Modelled changes to a 64-residue minibinder against a flavin reductase like domain from Rhodobacterales

The target is a flavin reductase like domain-containing protein from Rhodobacterales, and its sequence may be one domain of that protein: MAKRESETLVPSRLVDEYKTAMRHVASQVAVVTFPTEAGRNGITCTAICSASTEPPALVVSINRSTEACDAIAKAGVFVVNHLNEEQSEIARQFSSSGNAQQRFSVGFWSVGETGAPILGAATANFECRVEKVMEFGEHRMFVGTVVSVQIDDGSALLYRDGFFRRLVVE
The binder is a small helical protein, and its starting sequence is: MTIEEIVAKLGKEVEEIKKIEDKAERKDAFQKAMNENIPALEKAGATPKEIHRYVKQGIKEAKQ

Co-folded model of the target and the binder:
């Protein structure tokens, strides 16, 4: 019997399996915001993790094909706005192909000390300066040193398997 | 307007917004009030952390 077709398709099959498995991971939804020459923009993102406490730093991973990727690199600053459970409409606006005016028409936005937009009532806001940049595969990873933090008591907005989710207190 | 005057104005607006029965209309009114007051606070010299606090308080009061 001929070898399994899967051996010649292993890279493609593994990619599909990886994508499927990653949908099972629950992550808090954030919007990464930044200034632009035209004003401001942002992008919905779940690919965020802490990188260091001394100095305070985090990593965001942005697809290189997005306008956000180049805009963050040019701006040298960004804010990570972690969404609360009441902010799913904001998550949708910043994951759609709409323009910046439409995106920022929802939510309560102020200007941070970096010049980047800060979302009011987010569970946490991290104002960052880009420290390092790394590319791997189709993504660019930005290491941002944190220069300002704000927090709120709200419960996190989660995303898993195509759906927004809430935390349940047991 | 001073920061104190803007905060007081927002507080009064939130009290009136809470009286709106229609949920969608109430949400729209609150959005408009914040869209006017946040830039006013910035122009009056409020810091980003102060503005964050005022937004948080306004949202909390509107939920009551």

No binding was measured here: the structures, and every verdict on a mutant, are computed by models. Whether any of these proteins binds in reality is unknown.

The site on the target combines strand and loop. The strand residues are W109, S110, V111 and G112, together with S148, V149, Q150 and I151. The loops add E86, V106, G107, F108, E113 and D152. Three features matter for what follows: F108 offers a large aromatic surface, the strands and the G107 loop offer backbone groups for hydrogen bonds, and E86, E113 and D152 carry negative charge.

The binder meets this site with helices 2 and 3, while helix 1 makes no steady contact. On helix 2, F30, Q31, M34 and I38 gather around F108; Q31 also hydrogen-bonds to the backbone of G107, I38 reaches S110, and E42 lies against S110 and V111 with a hydrogen bond to the V111 backbone. On helix 3, P48 meets G112, K49 and H52 meet Q150, I51 meets S110, V55 and I59 touch F108, and K56 lies along D152. Each mutant below is compared with the template, meaning the best-scoring design so far.

The first mutant carries four changes: F30→L, Q31→M, N35→T and K56→R. In the template, F30 and Q31 cover the target's F108, Q31 hydrogen-bonds to the G107 backbone, N35 only grazes G107, and K56 rests on D152. The mutant scores far below the template, which stays as it is. The model cannot settle it at the site, so there are no new contacts to read. Losing an aromatic ring and a polar group near F108 and G107 may contribute, but the four changes can't be separated.

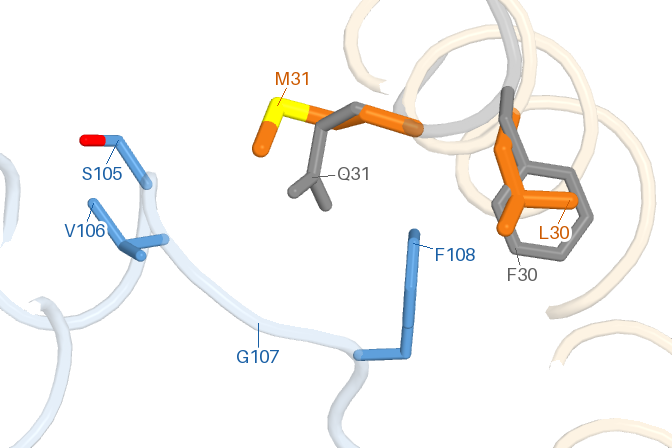
F30→L and Q31→M beside the target's S105, V106, G107 and F108, with the old side chains in gray, the new ones in orange and the target's residues in blue. In every panel, a dashed line is a polar contact in that particular model; some don't hold up in repeat predictions, and the text doesn't count them.

The next mutant has a single change, P39→A, late in helix 2. P39 has no steady contact with the target. The mutant is predicted to bind more tightly, and A39 joins the template. Alanine makes no steady target contact either, so any benefit is probably indirect. Proline fits poorly inside a helix and alanine fits well, which may let helix 2 hold its shape better.

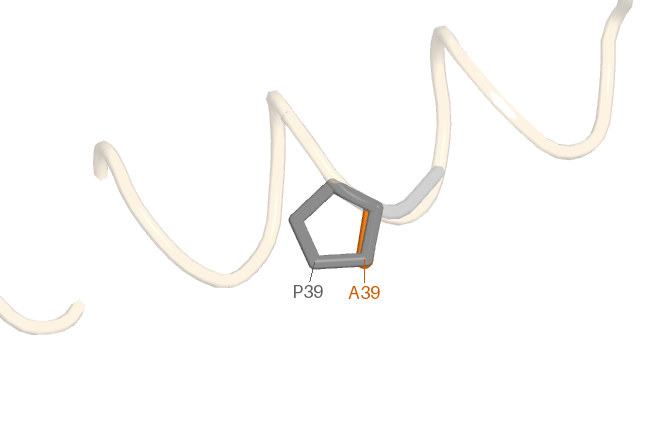
P39→A, at a position with no target residue close enough to draw.

I38→V comes next, in the middle of helix 2, where I38 lies against the target's F108 and S110. The mutant is predicted to bind far more weakly, and I38 stays. V38 keeps only a faint touch on W109 and loses both earlier partners. Valine is just as greasy but one carbon smaller, so the likely problem is lost reach rather than lost hydrophobic character.

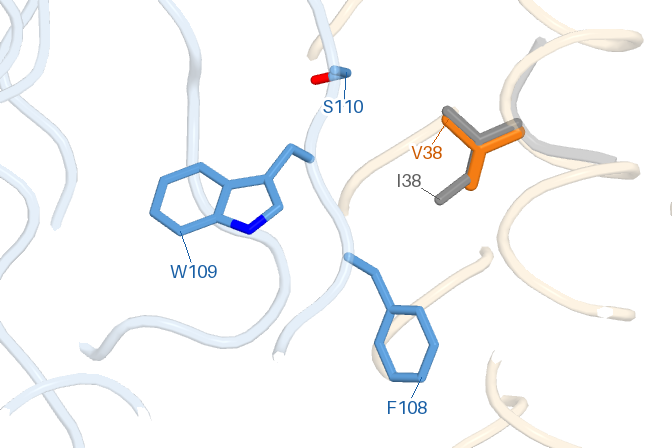
I38→V beside the target's F108, W109 and S110.

Another mutant combines M34→F, E42→L, P48→I and K56→R. Here M34 covers F108, E42 touches S110 and hydrogen-bonds to the V111 backbone, P48 sits on G112, and K56 pairs its positive charge with D152. The result scores far below the template, and none of the four is kept. With no reliable placement of the mutant, its contacts are unknown. Leucine can't replace the hydrogen bond of E42, which may hurt, but arginine keeps the charge of K56, and the blame can't be divided among the four.

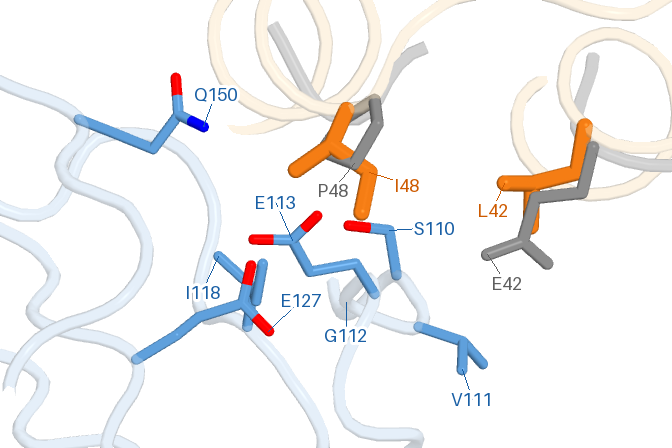
E42→L and P48→I, laid onto the earlier design's pose, beside the target's S110, V111, G112, E113, I118, E127 and Q150.

M34→I tests one of those positions alone. M34 sits on helix 2 facing the target's F108. Binding is predicted to be far weaker, so the methionine remains. The model finds no dependable pose for the mutant. Isoleucine is about as hydrophobic as methionine, but it is branched and stiffer, so shape is a likelier cause than greasiness.

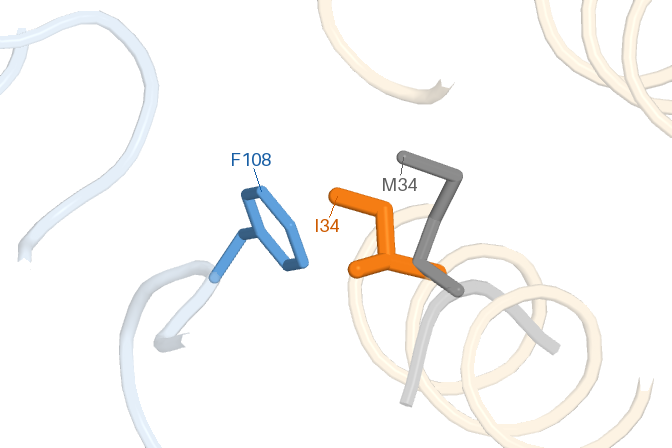
M34→I beside the target's F108.

L10→I moves to helix 1, at a residue without steady contact with the target. This mutant scores above the template, and I10 is carried forward. The new residue still doesn't touch the target, but contacts shift elsewhere: K27 now hydrogen-bonds to the E86 backbone, N35 does the same with the G107 backbone, and Q31 moves from F108 onto G107. In exchange, K49 lets go of Q150 and I51 of S110. The contacts don't explain how a change this small, far from the interface, brings that about.

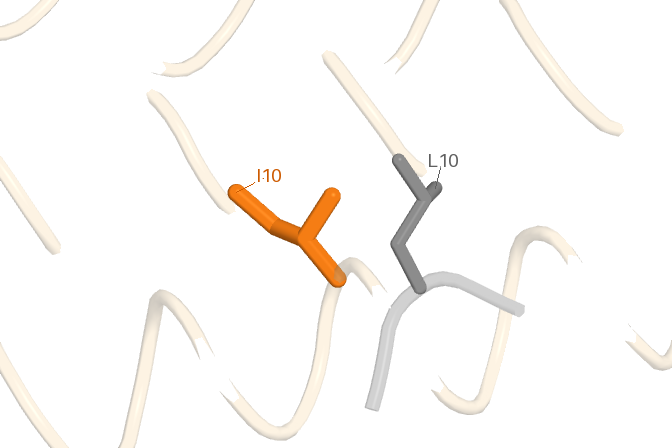
L10→I, at a position with no target residue close enough to draw.

M34→Y returns to the methionine that covers F108. The mutant is predicted to bind far more weakly, and the template is unchanged. Again the model can't place the binder with confidence. Tyrosine could in principle stack on an aromatic partner, yet it is bulkier and more rigid than methionine, and it may simply not fit here.

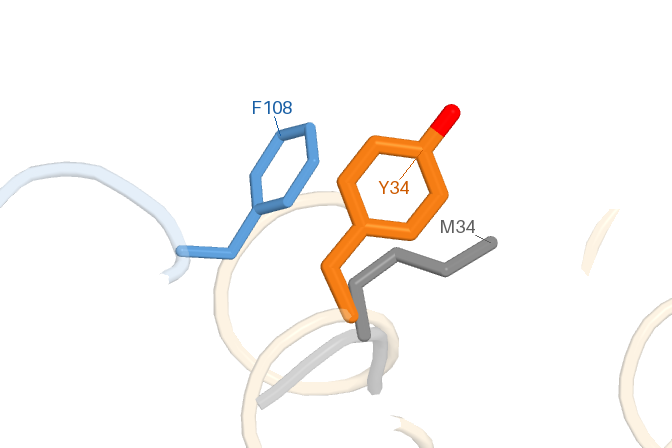
M34→Y, laid onto the earlier design's pose, beside the target's F108.

E42→N changes the residue near the end of helix 2 that touches S110 and V111 and hydrogen-bonds to the V111 backbone. The mutant scores below the template, a plain loss though not among the largest, and E42 stays. N42 has no steady contact with the target. Asparagine can still form hydrogen bonds, but it is shorter than glutamate and probably falls short of the strand.

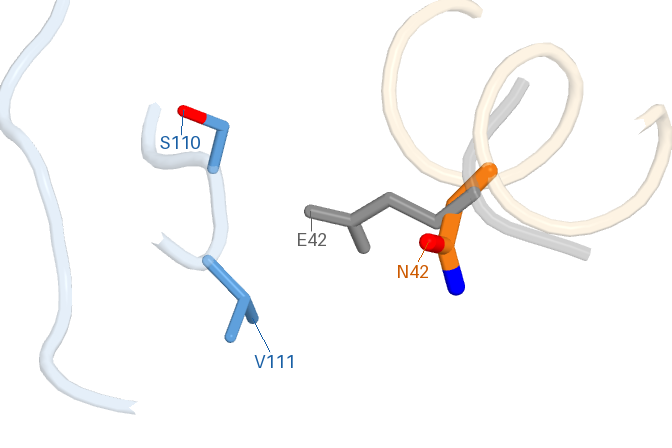
E42→N beside the target's S110 and V111.

E42→A alters the same residue, with the same contacts at stake. This mutant too is predicted to bind more weakly, again by a plain margin, and the glutamate is kept. A42 reaches nothing steady on the target. Alanine has neither the length nor the polar group to replace what E42 does, which agrees with the asparagine result.

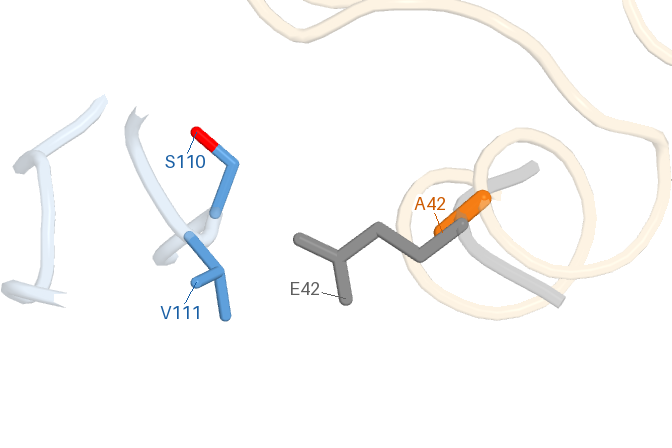
E42→A beside the target's S110 and V111.

A four-change mutant follows: A24→K, Q31→N, E61→I and A62→G. Only position 31 touches the target; Q31 lies against V106 and G107 and hydrogen-bonds to the backbones of S105 and G107. The mutant scores above the template, and all four changes are carried forward. N31 is still in contact with G107 but has lost the hydrogen bonds. Elsewhere K56 regains its salt bridge with D152 while giving up a hydrogen bond to the I151 backbone, E42 loosens from V111, and V55 from F108. The regained charge pair may help, but which of the four changes matters is not known.

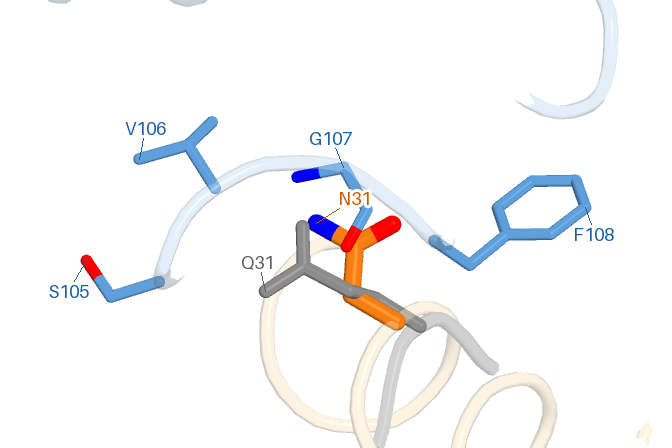
Q31→N beside the target's S105, V106, G107 and F108.

I38→Q goes back to the isoleucine of helix 2, which now lies against F108, W109 and S110. Binding is predicted to be far weaker, and I38 stays. Q38 still touches F108 and even gains a hydrogen bond to the W109 backbone, but contact with the W109 and S110 side of the site shrinks. K49 also loses its hydrogen bond to the V149 backbone, and K56 its salt bridge with D152. Glutamine is long enough but polar, so a greasy surface seems to be worth more here than one extra hydrogen bond.

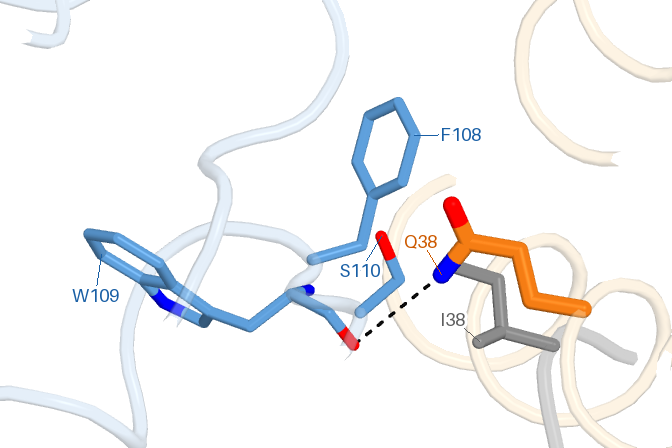
I38→Q beside the target's F108, W109 and S110.

K49→P is a change at the start of helix 3, where K49 hydrogen-bonds to the V149 backbone. The mutant scores far below the template, so the lysine remains. P49 rests on E113 instead, and neighbouring P48 picks up V111, while H52 loses its hydrogen bond to D152. Proline's side chain has neither the charge nor the hydrogen-bonding group of lysine, which probably accounts for part of the loss.

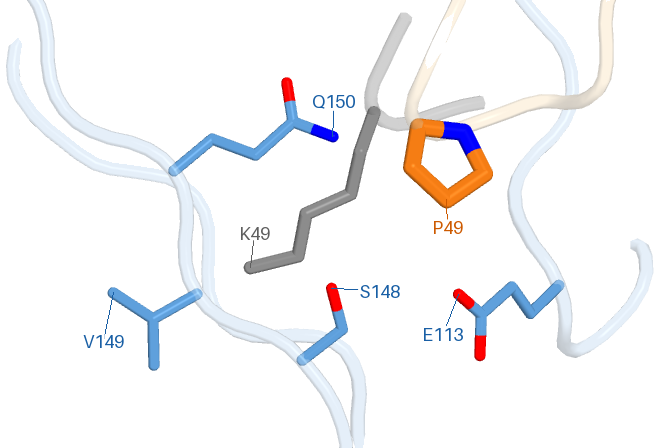
K49→P beside the target's E113, S148, V149 and Q150.

Four changes come together in the next mutant: K27→L, N31→S, E42→V and H52→N. In the template K27 hydrogen-bonds to the E86 backbone, N31 lies on G107, and E42 only brushes S110 and V111. H52 does the most, resting on Q150 and hydrogen-bonding to both D152 and the I151 backbone. The mutant is predicted to bind far more weakly, and nothing is carried forward. It has no trustworthy pose. Several polar contacts are put at risk at once, which may be the trouble, but no single change can be blamed.

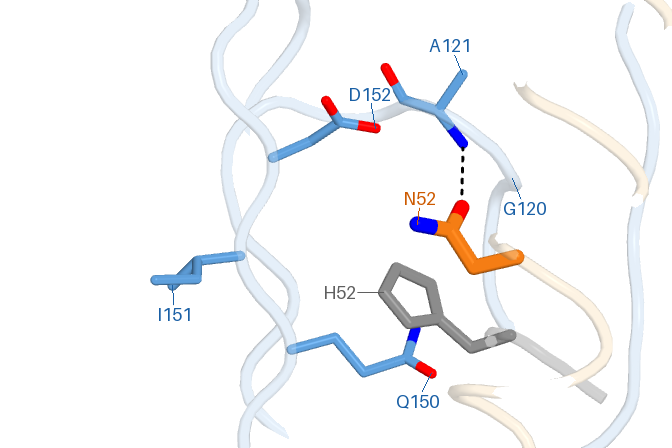
H52→N beside the target's G120, A121, Q150, I151 and D152.

K27→F, N31→F, N35→Q and V55→A make up another mutant. K27 and N31 have the contacts just described, N35 touches F108 and hydrogen-bonds to the backbones of G107 and W109, and V55 makes only slight contact with F108. The outcome is far below the template, which stands. The model again fails to seat the binder firmly. Two large aromatic rings replacing polar side chains near the G107 loop may crowd it, though the changes are not separated.

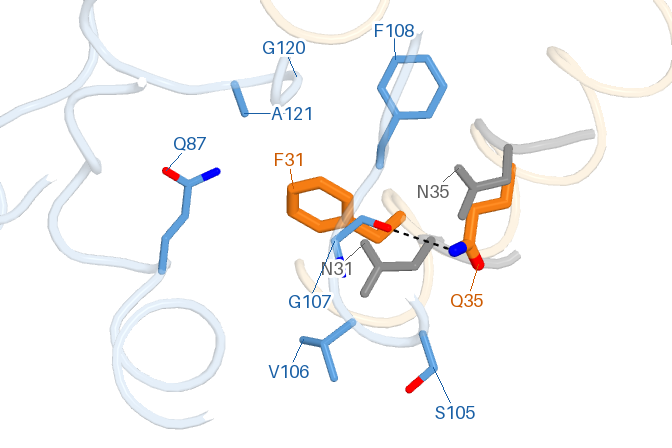
N31→F and N35→Q beside the target's Q87, S105, V106, G107, F108, G120 and A121.

K27→T tests position 27 alone, at the residue that hydrogen-bonds to the E86 backbone. The mutant scores level with the template, and K27 is kept. T27 has no steady contact with the target, so the hydrogen bond is lost at no visible cost. It probably adds little to predicted binding.

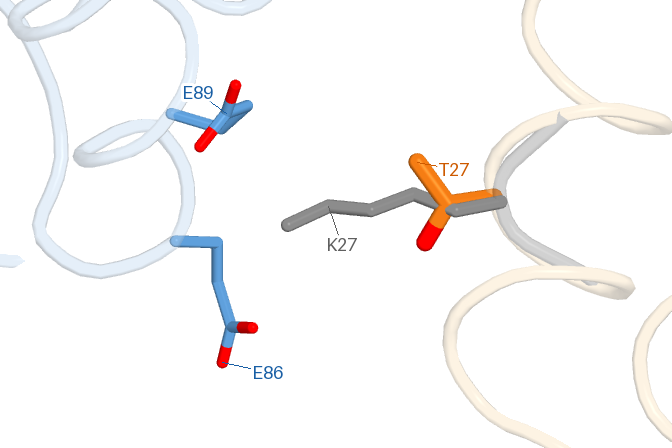
K27→T beside the target's E86 and E89.

E15→K reverses a charge on helix 1, at a residue that doesn't steadily touch the target. Predicted binding is essentially unchanged, and the template keeps E15. K15 stays clear of the target as well, which fits the flat result.

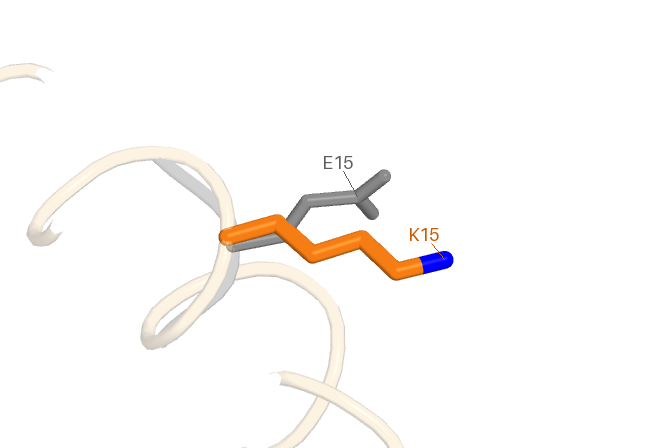
E15→K, at a position with no target residue close enough to draw.

K12→A, also on helix 1, removes a charged side chain that makes no steady contact. The mutant and the template come out about equal, and K12 stays. A12 is equally remote from the target, so a neutral outcome is unsurprising.

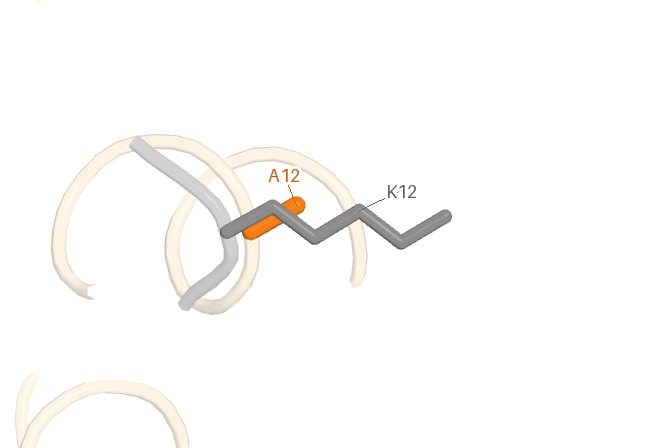
K12→A, at a position with no target residue close enough to draw.

The best design overall is therefore the template that already carries P39→A, L10→I, A24→K, Q31→N, E61→I and A62→G. It is predicted to bind far more tightly than the starting design, and its modelled interface is a confident one. Its sequence is: MTIEEIVAKIGKEVEEIKKIEDKKERKDAFNKAMNENIAALEKAGATPKEIHRYVKQGIKIGKQ

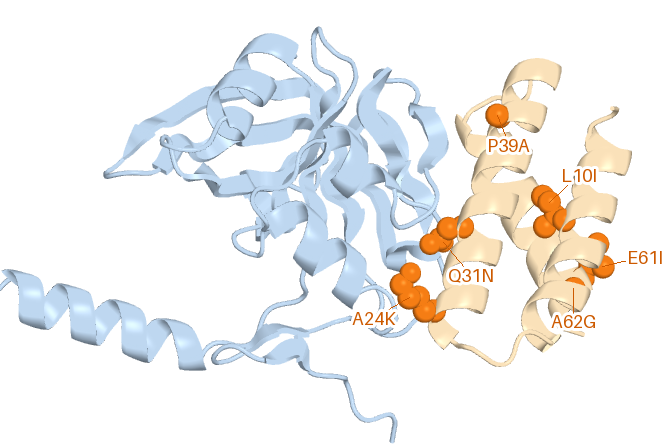
The whole final complex, with the target in pale blue, the binder in pale orange and the side chains that differ from the start shown as orange spheres.

For the next binder against this target, the predictions favor a greasy patch on helix 2, set against F108 and the strand beside it. Position 38 wants a hydrophobic side chain with the full size of isoleucine; valine is too small and glutamine too polar. Position 34 wants methionine, since isoleucine and tyrosine each fail alone, and phenylalanine appears only in a losing group. F30 also covers F108, but its one replacement, leucine, was never tested by itself.

Around this patch, the predictions favor polar side chains that reach the target's backbone. N35 serves G107 and W109, though its replacements were tried only in groups. At position 31 asparagine is accepted within a winning group, while methionine, serine and phenylalanine occur only in losing ones. At position 42 glutamate beats both asparagine and alanine, although its contact is lighter in the final design than when those two were tested.

On helix 3, K49 should keep its hydrogen bond to V149, and proline is best avoided there. H52, which links Q150, I151 and D152, and K56, which pairs with the negative charge of D152, look worth keeping, but neither was changed alone. K27 is more negotiable, since threonine does as well.

Away from the interface, positions 12 and 15 tolerate change, and the gains from P39→A and L10→I show that residues with no target contact can still shift the prediction. The main things to avoid are trimming or polarizing position 38, reshaping position 34, and changing several contact residues at once, which leaves a loss impossible to trace.